Biochemist: Which surface does this 69-residue minibinder cover on its target, a DUF559 domain-containing protein from Micromonosporaceae?

The target is MEAHESLDVLVPTGRRFGPVSGLAVHTATLPGTDVVLRAGVPVTTPERTCWDLAQWLRVEDAVALVDVLVRRQLVDPARLSERARRHTGERGWKRMLRVADLTDGGAESPPESRLRVRLVLAGLPAPATQFVVERDGAFVARLDLAWPQWKIAIEYDGIWHHDPEQLHRDRRRLNRLVGDDWIVLHLTSKRLATDFDGFLAEVRHAIRTRKR

The starting binder is DEEEEAQVVFLPEDEETGPILLVIVKLKGKRKDIIKEAVKLGKEYKEEVGADRVDVFISYAYDAIYIEL

Predicted starting complex, target first:
Amino acid sequence: MEAHESLDVLVPTGRRFGPVSGLAVHTATLPGTDVVLRAGVPVTTPERTCWDLAQWLRVEDAVALVDVLVRRQLVDPARLSERARRHTGERGWKRMLRVADLTDGGAESPPESRLRVRLVLAGLPAPATQFVVERDGAFVARLDLAWPQWKIAIEYDGIWHHDPEQLHRDRRRLNRLVGDDWIVLHLTSKRLATDFDGFLAEVRHAIRTRKR
Amino acid sequence: DEEEEAQVVFLPEDEETGPILLVIVKLKGKRKDIIKEAVKLGKEYKEEVGADRVDVFISYAYDAIYIEL
């Protein structure tokens, strides 16, 4: 069975693609400042691309991809917020502002960004991305997602470990964190899909124990 | 065996010009078939636009996969 049913493509006004199976072509007016050429193909600027992502995707997915563009230094979240405010009252400006407010260029991967946003949408404070733990000036670990004020870390395990040496390194890293009074909460892709509410309960419990 | 739905986004990697063409595809099917089709489309996109690399973001209801081509 064929797996795709539609494809959304934005093209500058006055350009057409021919019929292609499974492709739906959308046209719109694009200001010249939003369009650049790549190998002779007109494409959108990074700022306009972020605007379109914010409109077409769920907020957590849009932020995940905007984070990539910010990390690549192709866009500035402040510029995205400014663009949204200049378009106050126009369709989509609030979505762009929301995406810009949630953006964090420190994130290393879209699945990690997506998780961060889902935690925020669940009412948790935004965790820090790529937080470096040091003790006595020596490196201990770099944490993908953390609340340093409570010494709580989230480890999202999307990578399978086939190598026994990698497992030993992971255990030594965990032992150092626990020895430095960190609570390390593990989340697998499977648990994220099947029991995110249970994971949230563990996070909230850990926070409660640290607020005493 | 269960049918899933995913949105797939292709991001070409070019630090100076950004994405060449924003393409978003909705795919339905078994997870393995969705990944296979997304990778196939990503390779076709990469070749068509002449990108050095293309990232494939596959977003399911609860989780997501990110593949570098």

Structural biologist: Mostly a helical face, where the target's Leu53, Trp56, Leu65 and Pro110 lie among charged residues such as Asp61, Arg72 and Arg114, along with strand residue Arg38 and the N-terminal segment. All structures and binding effects here are computed predictions, not experimental findings. Each trial changes the parent, meaning the best binder so far.

Biochemist: How do p.Asp14Ser, p.Lys28Arg and p.Ala51His affect the favourability of binding?

Structural biologist: It is predicted to fall sharply. Binder position 14 loses its salt bridge to target Arg38, and position 28 loses both a salt bridge to target Glu5 and a backbone hydrogen bond to target Ala3. The new His51 rests against that arginine, but presumably cannot replace a charge pair.

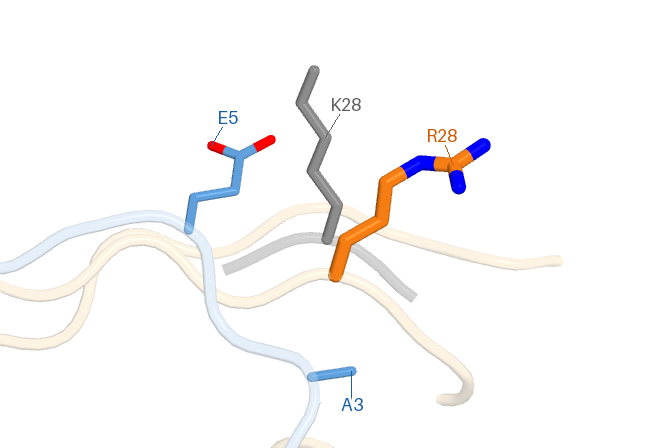
p.Lys28Arg near target Ala3 and Glu5, with the old side chain gray, the new one orange and target residues blue. Dashes in these pictures mark polar contacts in a single prediction; only those that persist from model to model count as bonds in the text.

Biochemist: Suppose I order p.Leu11Tyr, p.Val25Leu and p.Phe57Tyr together. Better or worse?

Structural biologist: Much worse, by prediction. Binder Tyr57 adds a hydrogen bond to target Asp61, but the bulkier Tyr11 leaves target Leu65 for Val68 and Arg72, and Leu25 trades target Leu7 for Leu23. The binder shifts, and its Asp14 salt bridge breaks.

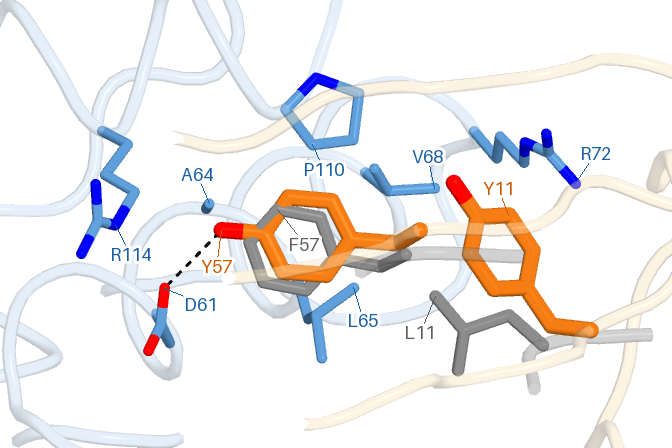
p.Phe57Tyr and p.Leu11Tyr with target Asp61, Leu65, Val68 and Arg72.

Biochemist: Do p.Leu11Tyr, p.Phe57Val and p.Ala64Lys make a weaker or stronger partner?

Structural biologist: Far weaker, the model suggests, with no reliable placement. Valine may underfill the space that binder Phe57 occupies against target Leu65 and Pro110, and lysine would put positive charge near target Arg114.

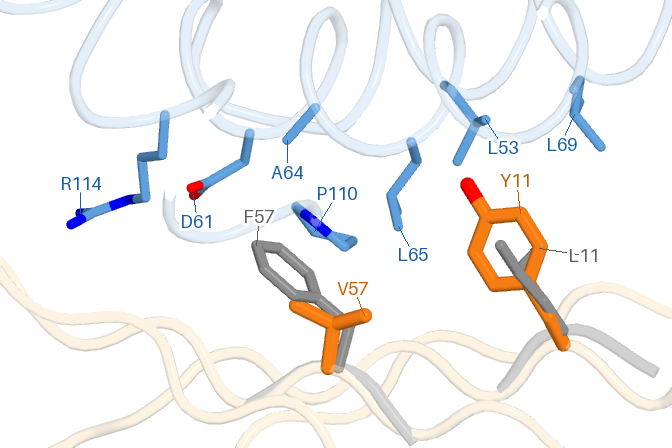
p.Phe57Val and p.Leu11Tyr overlaid on the parent's pose, near target Leu65 and Pro110.

Biochemist: Which way does binding move with p.Glu13Val, p.Leu22His and p.Tyr62Phe?

Structural biologist: Steeply downward in the prediction. The binder shifts, position 13 loses its salt bridge to target Arg72, and the more polar His22 leaves target Leu53 for Asp52. Binder Phe62 keeps the backbone hydrogen bonds to target Arg114 and Arg118, which need no hydroxyl.

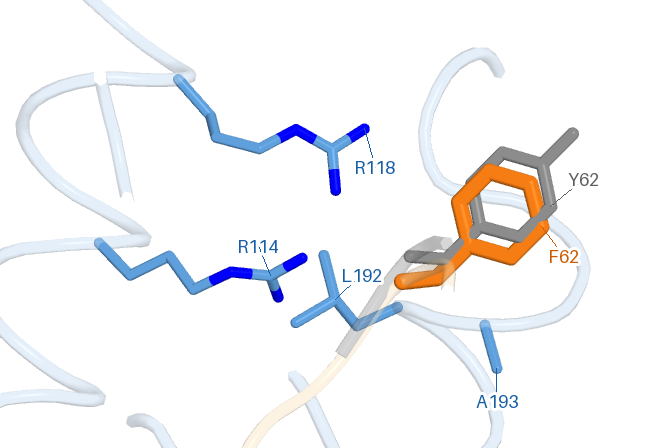
p.Tyr62Phe with target Arg114, Arg118 and Ala193.

Biochemist: Is p.Glu13Ile alone an improvement?

Structural biologist: Yes, a predicted improvement, and it becomes the parent. Isoleucine gives up the salt bridge to target Arg72 and only grazes that residue, Leu69 and Leu74. The benefit may come from resettling nearby: binder Pro19 meets target Pro46, and the backbone of binder Gly50 hydrogen-bonds to target Arg38. Losing that bridge therefore hardly explains the previous trial by itself.

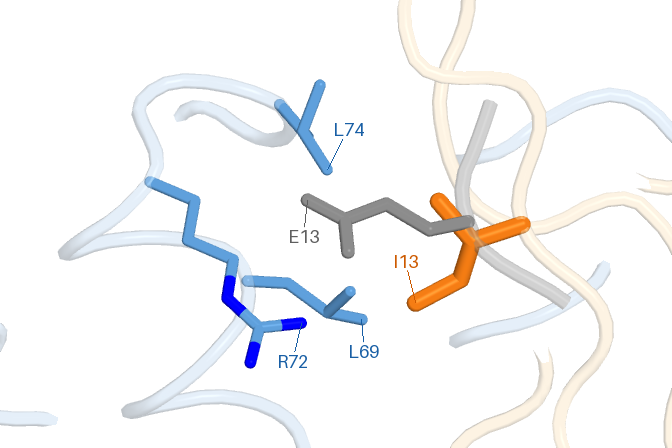
p.Glu13Ile near target Leu69, Arg72 and Leu74, with the old binder overlaid on the new pose.

Biochemist: Do p.Val25Lys, p.Phe57Tyr and p.Tyr66Phe damage the interface?

Structural biologist: No, predicted binding benefits, and all three carry forward. Binder Lys25 exchanges contact with target Leu7 for a hydrogen bond to the target's Gly22 backbone. Binder Tyr57 keeps its ring contacts, adds target Ala64 and hydrogen-bonds to target Asp61. Binder Phe66 stays against target Val68 and Pro110 but drops the parent's hydrogen bond to Arg72. No single change can take the credit, especially as Tyr57 also appears in the second trial.

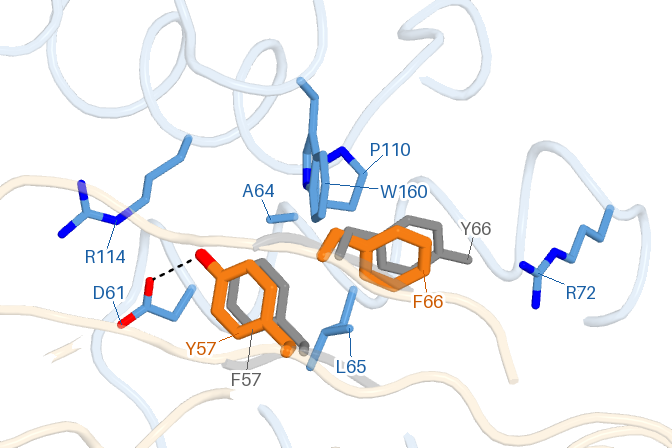
p.Phe57Tyr and p.Tyr66Phe with target Asp61, Ala64, Arg72 and Pro110.

Biochemist: What do p.Gln7Asn, p.Asp14Ser and p.Tyr60Val do to the thermodynamics of binding?

Structural biologist: They are computed to become far less favourable. Binder Ser14 again loses the bridge to target Arg38, and the shorter Asn7 no longer brushes target Trp56 and Leu57. Position 60 loses its backbone hydrogen bonds to target Arg58 and Arg114, perhaps because beta-branched valine reshapes the loop.

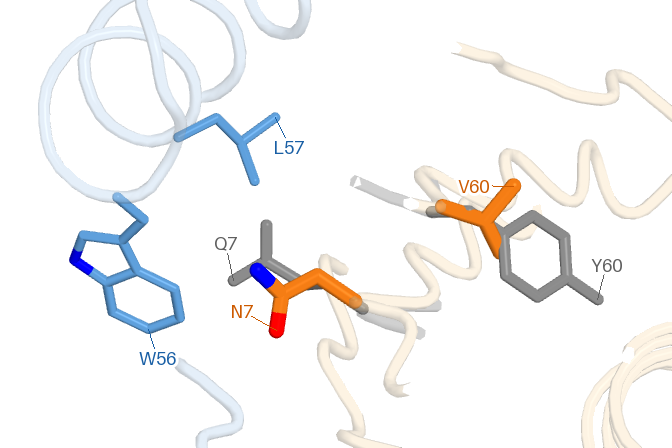
p.Tyr60Val and p.Gln7Asn, with target Trp56 and Leu57.

Biochemist: Would an order of p.Leu21Asp, p.Lys25Asn and p.Tyr57Lys bind better or worse than the parent?

Structural biologist: I expect much worse; the model cannot place it convincingly. Charges replace the binder's leucine against target Phe17 and its ring against target Leu65, plausibly a poor match for both. Asparagine may also be too short to reach target Gly22.

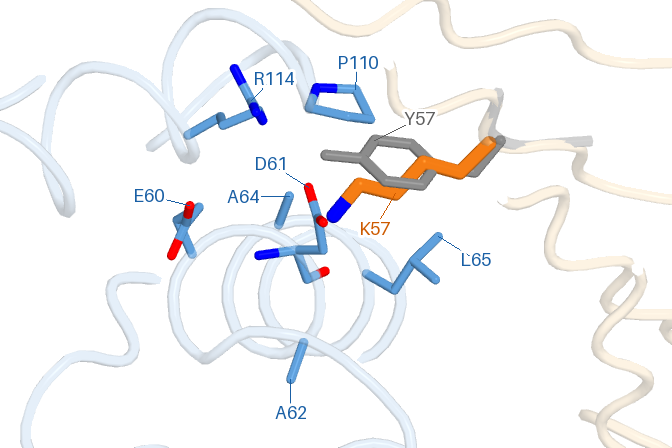
p.Tyr57Lys overlaid on the parent's pose, near target Asp61, Leu65 and Pro110.

Biochemist: Is the p.Glu48Leu variant weaker or stronger?

Structural biologist: Apparently neither, in the model, so the parent stays. Binder Glu48 lies against target Phe17 and hydrogen-bonds to the target's Gly18 backbone, whereas leucine merely skims target Leu23. Those glutamate contacts seem dispensable.

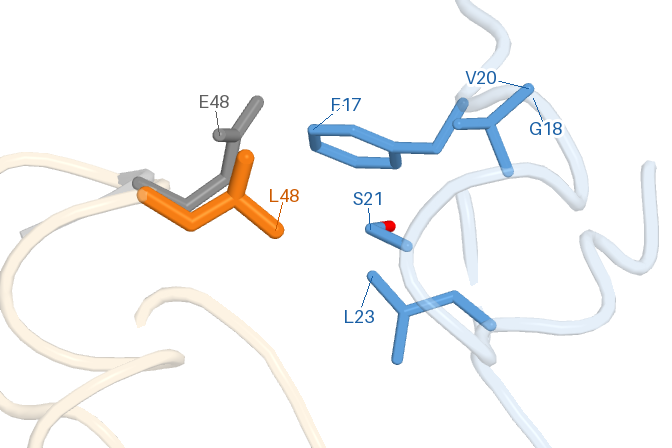
p.Glu48Leu with target Phe17, Gly18 and Leu23.

Biochemist: In which direction do p.Ile20Trp, p.Tyr57Asp and p.Ile65Met take binding?

Structural biologist: Predicted binding deteriorates greatly. Binder Asp57 gains a salt bridge to target Arg114, but loses most ring contacts and sits near the like charge of target Asp61. Binder Met65 lets go of target Trp160. The added contact of binder Trp20 with target Val43 seemingly cannot compensate.

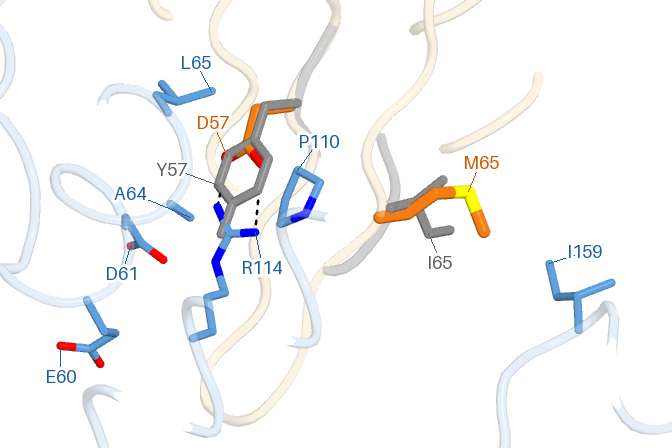
p.Tyr57Asp and p.Ile65Met with target Asp61, Leu65 and Arg114.

Biochemist: Does p.Val9Thr improve on the parent?

Structural biologist: No, it is modelled as on par and is not kept. Threonine, shaped like valine but more polar, holds target Leu65 and releases target Leu57, which binder Ile24 picks up.

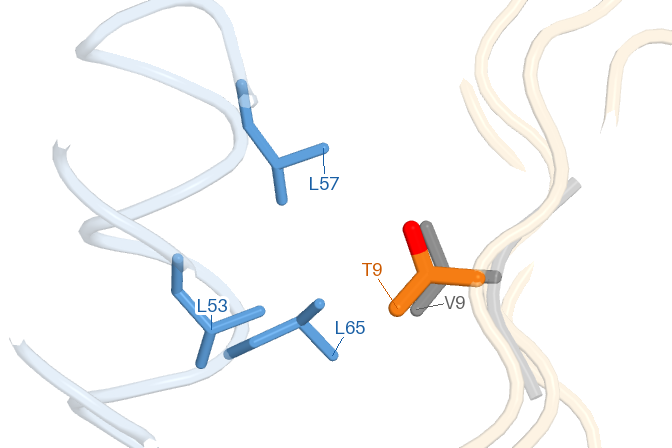
p.Val9Thr with target Leu57 and Leu65.

Biochemist: Do p.Asp14Trp, p.Leu22Arg and p.Asp55Glu harm the interface?

Structural biologist: Yes, predicted binding suffers badly, and no dependable complex emerges. Tryptophan cannot form a salt bridge with target Arg38, and arginine puts a charge where leucine meets target Leu53. Glutamate keeps the charge that pairs with target Arg72 but lengthens its reach. Any of these could contribute.

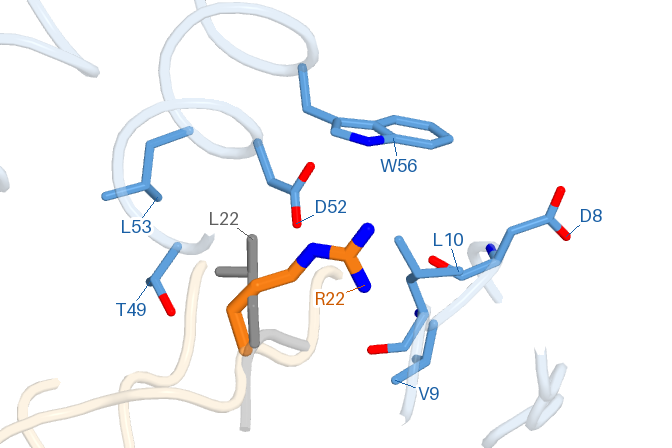
p.Leu22Arg overlaid on the parent's pose, near target Asp52, Leu53 and Trp56.

Biochemist: How favourable is binding with p.Leu21Met, p.Gly29Phe and p.Asp33Tyr?

Structural biologist: Far less so, by computation, with the binder's position uncertain. Of these sites, only binder Leu21 has a steady partner, target Phe17, and methionine is a mild replacement. The contacts do not explain the drop; the new rings might disturb the binder's own fold.

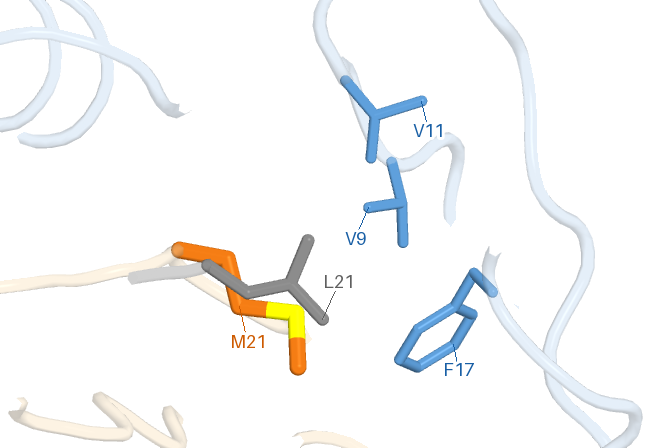
p.Leu21Met overlaid on the parent's pose, near target Val9, Val11 and Phe17.

Biochemist: If I order p.Glu48Gln, is it better or worse?

Structural biologist: Neither; the prediction is about the same, and the parent stands. Glutamine loses the hydrogen bond to target Gly18 and only brushes target Phe17, again suggesting a tolerant position.

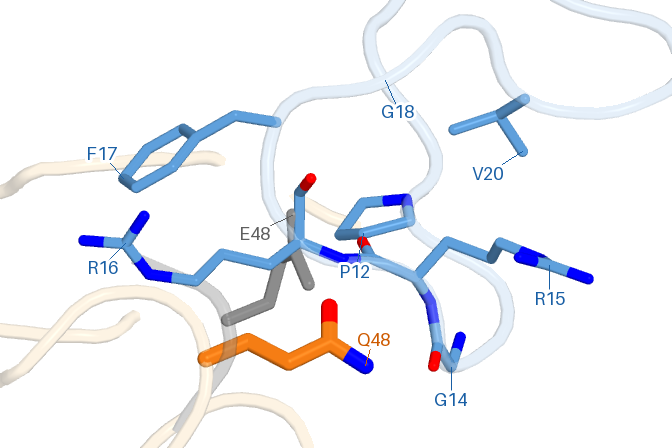
p.Glu48Gln with target Phe17 and Gly18.

Biochemist: Does p.Arg53Glu give a weaker or stronger partner?

Structural biologist: Neither, as modelled, so it is set aside. A like-charge encounter with target Arg72 becomes a salt bridge, yet brings no clear gain. Perhaps water screens the pair, or binder Asp55 and Glu68 already satisfy that arginine.

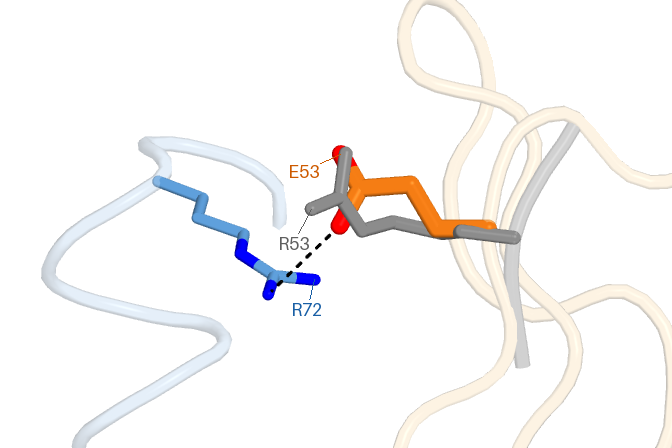
p.Arg53Glu with target Arg72.

Biochemist: Which way do p.Val49Thr, p.Arg53Lys and p.Tyr57Phe move binding?

Structural biologist: There is no clear predicted movement, and the parent remains. Binder Thr49 leaves target Phe17, and Lys53 keeps a positive charge near target Arg72. Binder Phe57 loses the hydrogen bond to target Asp61 but still covers Leu65 and Pro110, suggesting that the ring matters more than its hydroxyl.

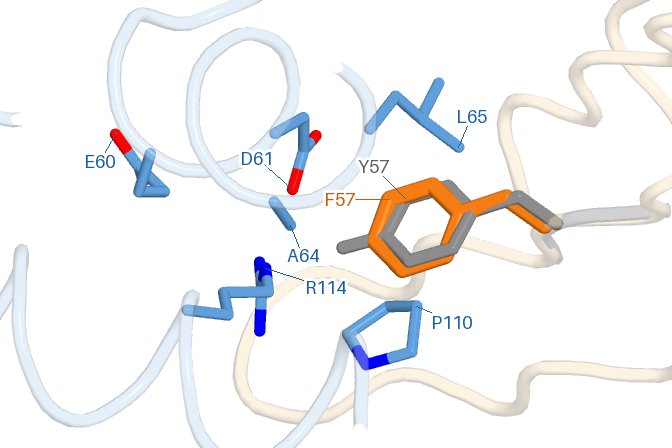
p.Tyr57Phe with target Asp61, Leu65 and Pro110.

Biochemist: Are p.Gly18Asn, p.Tyr57Lys and p.Ile65Val together an improvement?

Structural biologist: No, a large predicted step backward, without a trustworthy binding arrangement. Lysine again removes the binder's ring at 57, valine may fall short of target Trp160, and asparagine could crowd the glycine's spot near target Leu74.

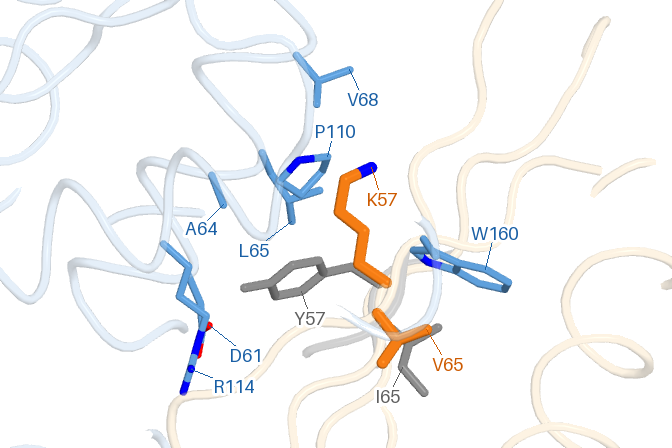
p.Tyr57Lys and p.Ile65Val overlaid on the parent's pose, near target Asp61, Leu65 and Trp160.

Biochemist: Which design comes out best overall?

Structural biologist: The one carrying p.Glu13Ile, p.Val25Lys, p.Phe57Tyr and p.Tyr66Phe. It is predicted to bind far better than the start, with a confidently modelled interface.

Its sequence is DEEEEAQVVFLPIDEETGPILLVIKKLKGKRKDIIKEAVKLGKEYKEEVGADRVDVYISYAYDAIFIEL

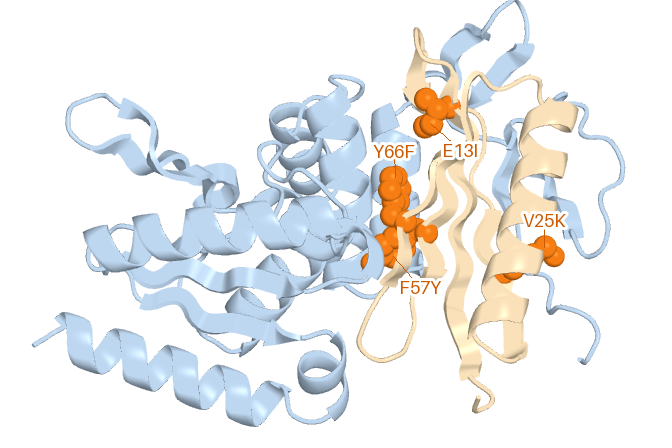
The final complex, with the target pale blue, the binder pale orange and side chains that differ from the start as orange spheres.

Biochemist: What does this target want from a binder?

Structural biologist: The predictions favor an aromatic ring at binder position 57, over target Leu65 and Pro110, and nonpolar binder residues Leu21, Leu22, Ile65 and Phe66 against target Phe17, Leu53, Trp160 and Val68, respectively. They favor isoleucine over glutamate at binder position 13. The best design also pairs its Asp14 with target Arg38 and Asp55 with target Arg72, reaches target Gly22 with Lys25, and presents the backbone of its 60–62 loop to target Arg58, Arg114 and Arg118. Binder positions 9, 48 and 53 tolerate the replacements tried.

The predictions argue against small or charged residues at binder position 57, losing Asp14, charges at 21 or 22, and tyrosine at 11. Those changes always come with others, so each warning is an inference.